Side-chain recognition between a minibinder and phosphoribosyl-dephospho-CoA transferase

The binder-covered surface of phosphoribosyl-dephospho-CoA transferase from Pseudomonas fluorescens consisted mainly of strands and loops, with acidic, basic and nonpolar side chains close together. A 72-residue minibinder met it with its first helix, two strands and the adjoining loops.

Target sequence: MSGCGPWLPHDLLWGMTPAQLPGDAPAWAHAVLEAGQPVVVRRALTAPGQVAVGLRGVSREQRYPALLDLQAVQRGVRPEQLCHVPPQGPWPALQALQHLRDELDAQEWIWGVSGSAGFELASGVAALHQHSDLDLILRTPELLPRARARELLALLDGAGCPVDMQLQVPGGALALREWAGPAARVLLKSASGARLVSDPWNPQEQAA

Starting binder sequence: MRFEDISLEQLEILFRAFLRARRKGYDPNTPYIVDGPDDFFDSPFEGLDFNELFGRNPERFFRRNRRYLRRR

All structures and outcomes here were computed, and no affinity was measured. Each trial applied substitutions to the working design, the best binder up to that point, and was judged against it.

1. With E9Y, R16Y and R20H in the first helix and Y26Q in the following loop, the design ranked far lower. Binder Glu9 and Arg16 had formed salt bridges with target Arg185 and Glu178, respectively, while binder Tyr26 had rested against target Arg60. Removing those charge pairs may have been costly, but the variant could not be placed reliably. The starting design was retained.

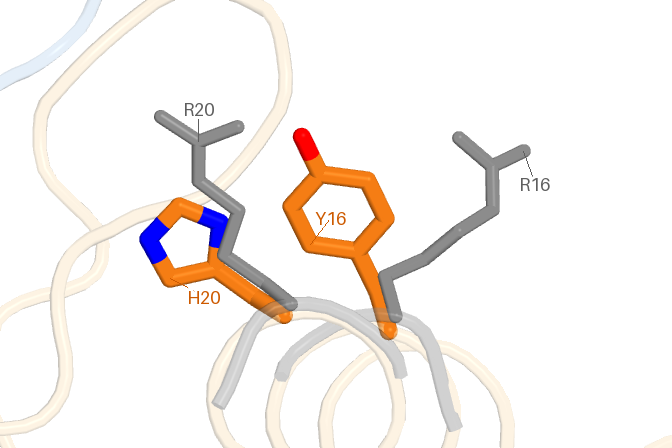
R16Y and R20H, with the old binder overlaid on the new pose, old side chains gray and new ones orange; target residues, blue in close-ups, are too distant to be drawn here. Each close-up shows one of several predicted models, with close polar atoms joined by dashes; the text follows the consensus of the predictions, so the two can differ.

2. R20Y in the first helix and D35F in the first strand increased predicted affinity. Binder Asp35 had paired with target Lys189 but lay near the like charge of target Asp164. Phe35 instead packed against target Leu187, Lys189 and Ala194, and binder Tyr20 hydrogen-bonded to Asp164. Relief of repulsion, nonpolar burial and the new bond could each have contributed. Both substitutions entered the working design.

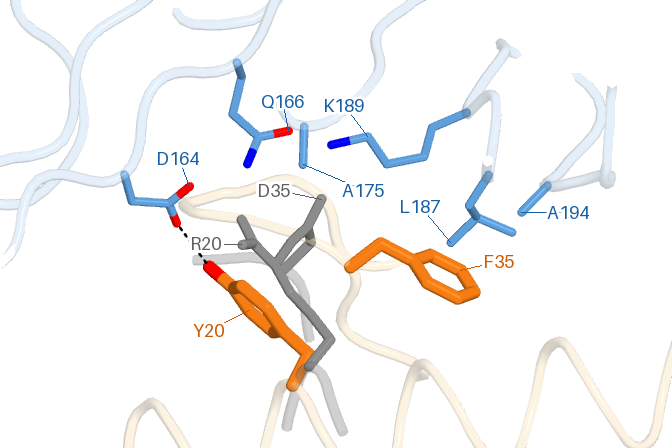
D35F and R20Y with target Asp164, Leu187, Lys189 and Ala194.

3. Y32F, G36D, P37G and N51G left the ranking about the same and were not kept. In the binder's first strand, Asp36 gained salt bridges to target Arg43 and Lys189, but Phe32 lacked the tyrosine's contact with target Pro65. In the binder's loop, Gly37 only grazed target Asp135 and Gln166, where proline had packed. Gains and losses may have cancelled; binder position 51 made no lasting contact.

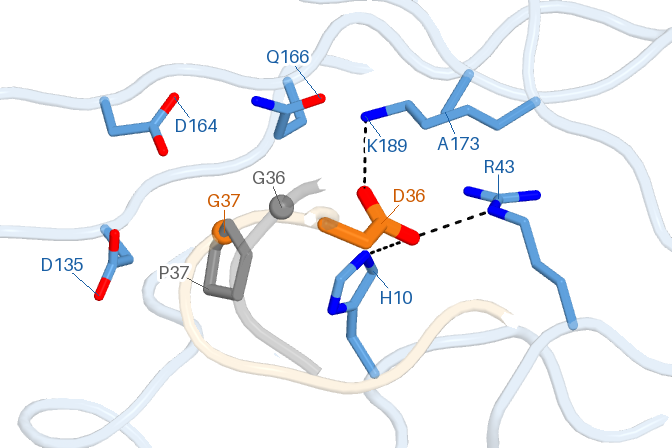
P37G and G36D with target His10, Arg43, Asp135, Gln166 and Lys189.

4. The predicted effect of E9D and F41Y was neutral. Binder Asp9 formed a salt bridge with target Arg185, and Tyr41, in the binder's second strand, hydrogen-bonded to the backbone of target Ser190. Losses elsewhere, including the bond from binder Tyr20 to target Asp164, perhaps offset these additions. The working design was unchanged.

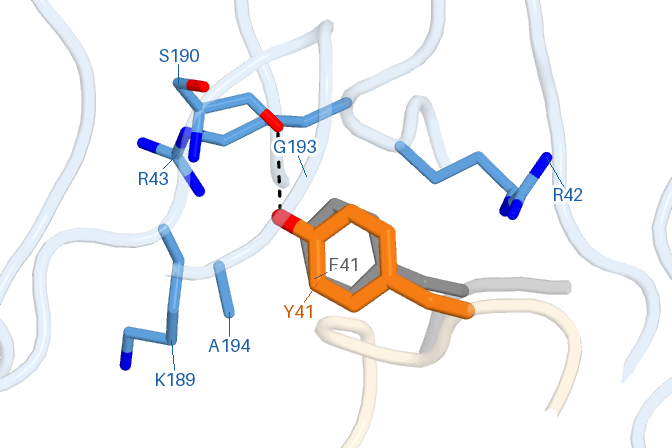
F41Y with target Arg43, Lys189, Ser190 and Gly193.

5. After F35D and P37F, the modelled interface deteriorated, and the pair was dropped. The binder shifted, and its Asp35 paired with target Arg56 and Arg63 while approaching the like charge of target Asp135. Binder Phe37 found no stable partner. The new salt bridges apparently did not repay the packing that binder Phe35 and Pro37 had supplied.

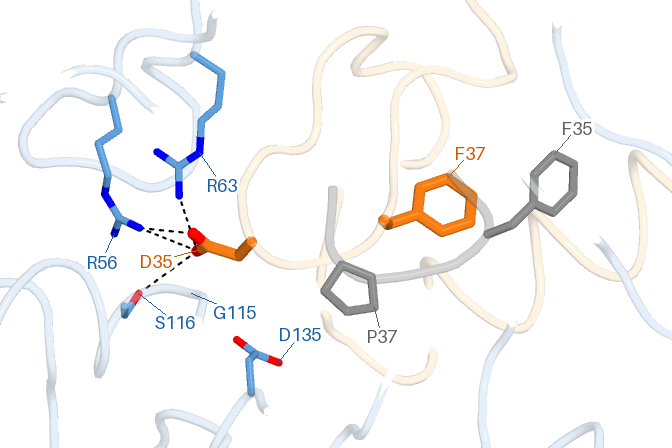
F35D and P37F, with the old binder overlaid on the new pose, beside target Arg56, Arg63 and Asp135.

6. The variant carrying R16D and Y32W underperformed severely in silico and was set aside. Binder Arg16 had paired with target Glu178 and leaned on target Leu196, so a short acid there would be expected to turn attraction into repulsion. Tryptophan also enlarged the binder ring that had touched target Pro65. Without a dependable pose, neither explanation could be checked.

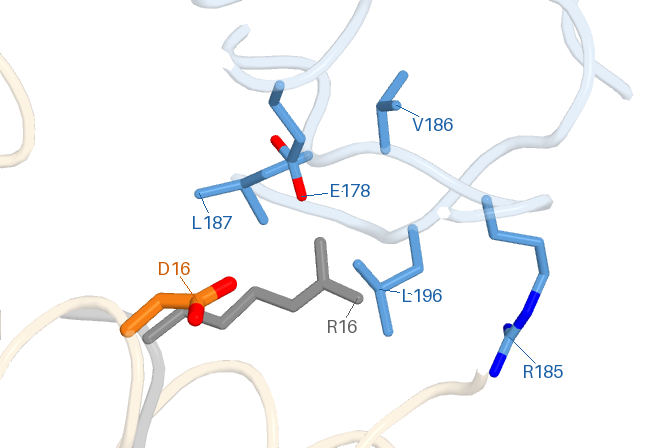
R16D with target Glu178, Arg185 and Leu196.

7. L11F, Y32F, G36D and P37F decreased predicted affinity and were discarded. In a shifted pose, binder Phe37 packed against target Val40, Arg56 and their neighbours, but binder Asp36 lay near the acidic target Asp135, and binder Phe35 lost target Leu187. Binder position 11 stayed off the interface, and Phe32 scarcely reached it. The bulkier loop may have gained its contacts at the expense of the overall fit.

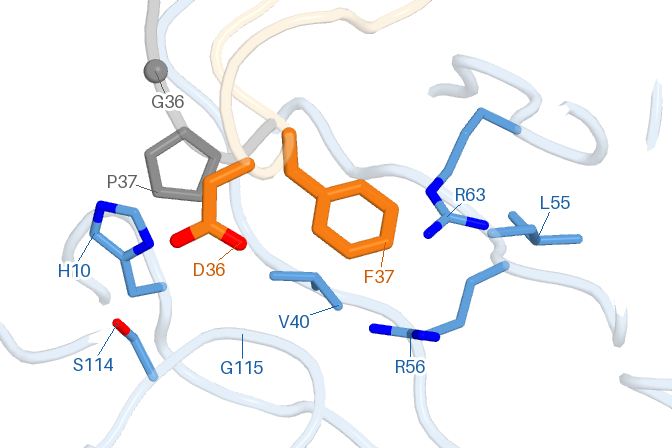
P37F and G36D, with the old binder overlaid on the new pose, beside target Val40, Leu55, Arg56 and Arg63.

8. For Y26E and D39Y, the predicted effect was negative. Binder Asp39, in the second strand, had formed salt bridges with target Arg43 and Lys189; tyrosine still lay against Lys189 but offered no charge. Binder Glu26 hardly touched target Arg60, despite their opposite charges, and the pose shifted. Lost charge pairing or lost aromatic packing could have been responsible, and neither substitution was kept.

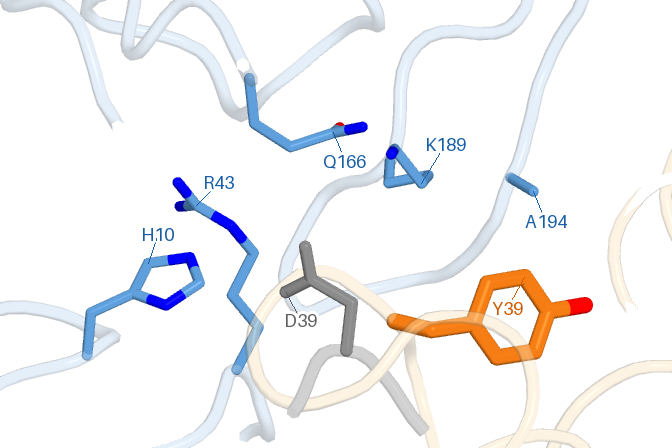
D39Y with target Arg43, Lys189 and Ala194.

9. The combination of E9D, K24R, P28L and P37G ranked lower and was not adopted. Binder Arg24 preserved the lysine's salt bridges to target Asp133, Asp135 and Asp164, and binder Asp9 paired with target Arg185. Binder Leu28, like the proline before it, had no steady partner, while Gly37 lost contact as the pose shifted. A looser loop may have contributed, although P37G had been tolerated in trial 3.

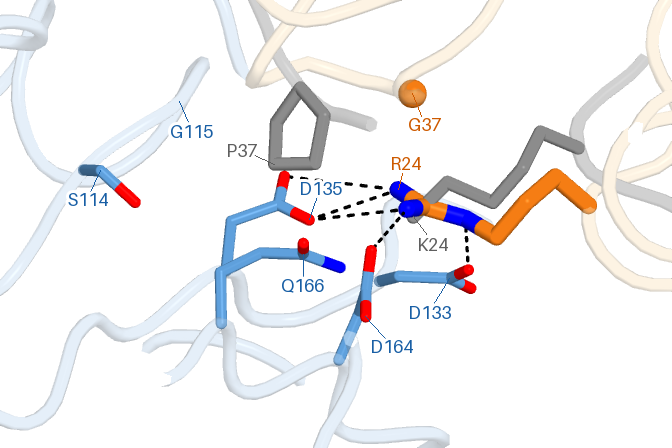
K24R and P37G with target Asp133, Asp135, Asp164 and Gln166.

10. R16K, F18Y, D38Y and D42P left predicted affinity essentially unchanged, so the working design stood. Binder Lys16 maintained the salt bridge to target Glu178. Binder Tyr38 traded the aspartate's bridge to target Arg56 for broader packing and a hydrogen bond to the backbone of target Gly115, possibly an even exchange. Binder positions 18 and 42 made little or no contact.

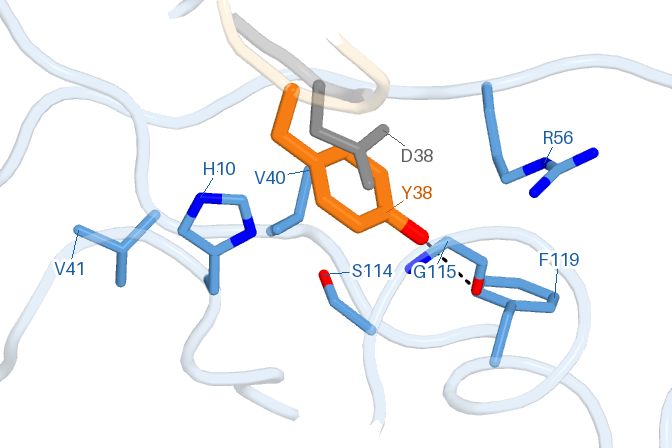
D38Y with target His10, Val40, Arg56 and Gly115.

11. With G25E and F41D, the modelled interface deteriorated sharply, and both were rejected. The backbone of binder Gly25 had hydrogen-bonded to target Arg60, and binder Phe41 had lain against target Arg43, Lys189 and Gly193. No trustworthy pose emerged. Adding a side chain may have strained the loop, while replacing the ring with a small acid plausibly removed useful packing.

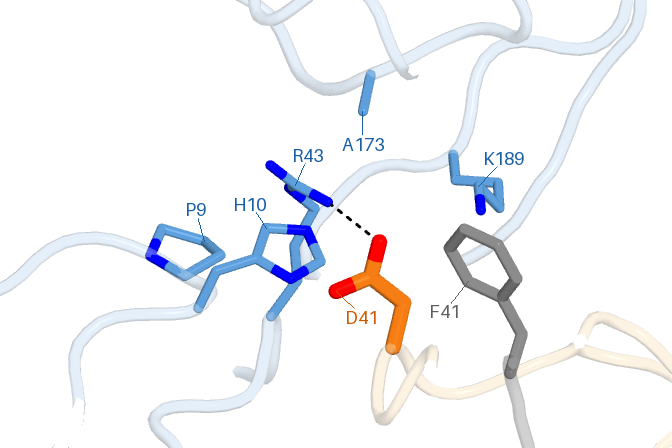
F41D, with the old binder overlaid on the new pose, beside target His10, Arg43 and Lys189.

12. R16H and G25W greatly decreased predicted affinity and were not retained. Histidine, shorter than arginine and mostly neutral, would be a poor partner for target Glu178, and tryptophan placed bulk in the binder loop beside target Arg60. Either could have mattered, but the binder's placement was too uncertain to tell.

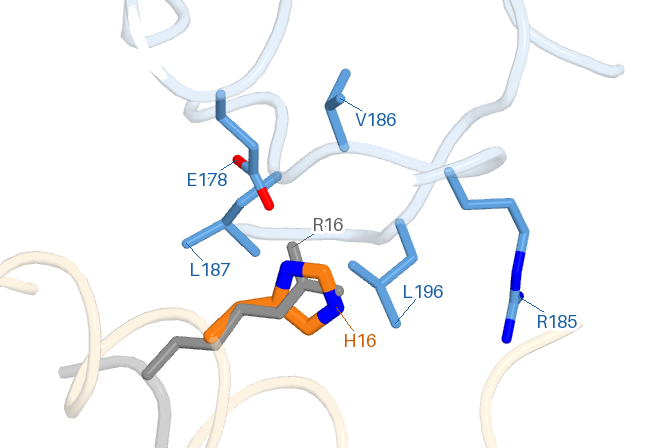
R16H with target Glu178, Leu187 and Leu196.

13. Y20R, D27P, Y32F and E59Y had a strongly negative predicted effect and were abandoned. The binder gave up Tyr20, which had bonded to target Asp164, and the hydroxyl of its Tyr32, whose side chain had met target Pro65. Binder positions 27 and 59 had made little or no contact. No reliable pose resulted, and the former contacts did not explain so large a fall.

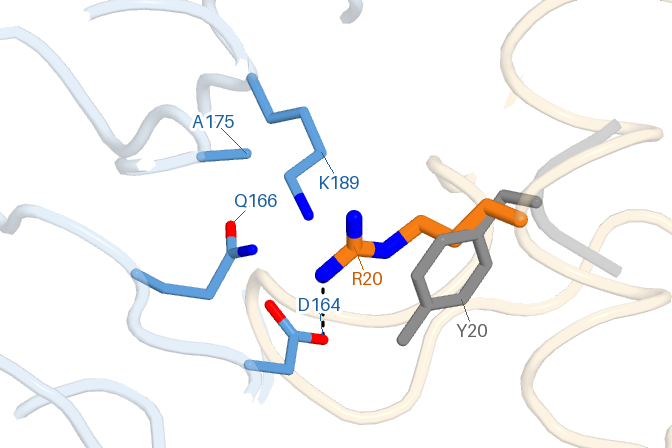
Y20R with target Asp164, Gln166, Ala175 and Lys189.

14. The variant with E9D, R16K, D27P and F61N outperformed the working design in silico and replaced it. Binder Asp9 and Lys16 paired with target Arg185 and Glu178, respectively, and both touched target Leu196. Binder Pro27 settled against target Glu61, where aspartate had offered a like charge, and binder Arg23 gained a bridge to target Asp133. Asn61, in the binder's third helix, had no steady contact. Better charge matching was a plausible cause, though no substitution was isolated.

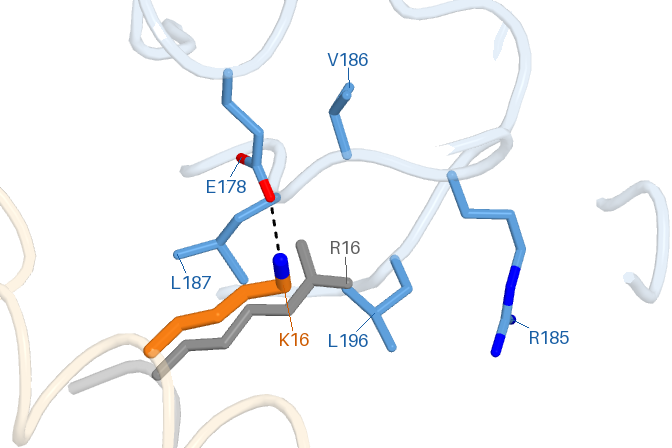
R16K with target Glu178, Arg185 and Leu196.

15. With Y26Q, F35V, P37R and D38W, the design ranked far lower and was set aside. The binder took a different pose, in which its Val35 retained none of the phenylalanine's packing against target Leu187, Lys189 and Ala194. Binder Trp38 lay on target Arg60, which binder Gln26 and Arg37 merely brushed. Removing several anchors together probably undid the previous arrangement.

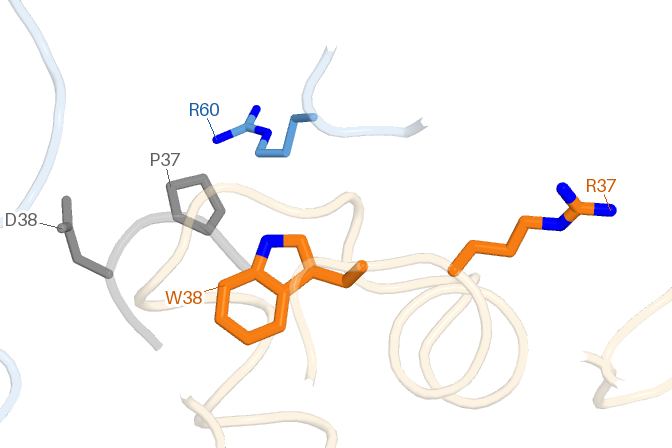
P37R and D38W, with the old binder overlaid on the new pose, beside target Arg60.

16. F41Y and D42P, both in the second strand, improved the modelled interface and were kept. Binder Tyr41 stayed against target Gly193 and hydrogen-bonded to the backbone of target Ser190, while binder Tyr20 lost its bond to target Asp164. Binder Pro42 only skimmed target Arg42 and may have acted by restraining the backbone. Each substitution had appeared in a neutral trial, so the benefit seemed to depend on their pairing or on the surrounding sequence.

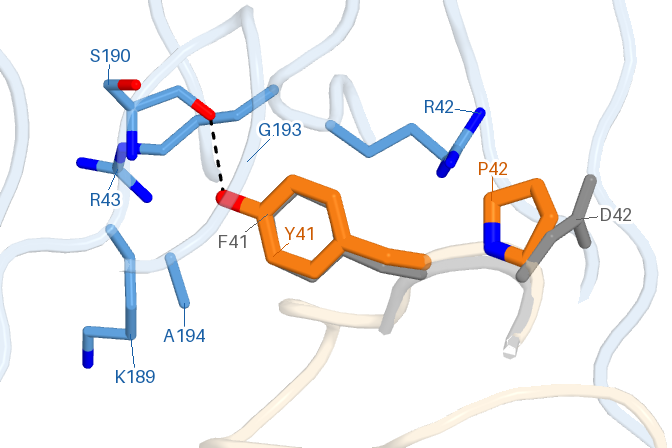
F41Y and D42P with target Arg42, Ser190 and Gly193.

The best design came from trial 16 and ranked far higher than the start. It carried E9D, R16K, R20Y, D27P, D35F, F41Y and D42P.

Final binder sequence: MRFEDISLDQLEILFKAFLYARRKGYPPNTPYIVFGPDDFYPSPFEGLDFNELFGRNPERNFRRNRRYLRRR

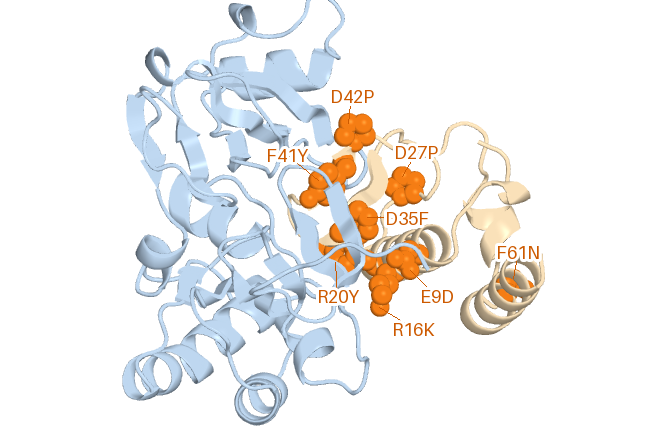
The final complex, with the target pale blue, the binder pale orange and side chains that differ from the start as orange spheres.

Along the binder's first helix, the predictions favored complementary charges: an acid at position 9 for target Arg185, lysine or arginine at 16 for target Glu178, and basic residues at 23 and 24 for the acidic patch around target Asp133. Binder Ile13 and Phe35 covered target Leu187 and Ala194, and binder Phe40 lay against target Arg63, Tyr64 and Pro65. The favored binder also had Tyr26 against target Arg60, Pro37 against target Asp135, Asp39 paired with target Arg43 and Lys189, and an aromatic ring at 41, where tyrosine could bond to the target backbone.

The predictions disfavored variants that lost the positive charge at binder position 16, added a side chain at 25, removed the rings at 26, 35 or 41, or placed a large residue at 37. Because substitutions always came in groups, each of these preferences remained an inference.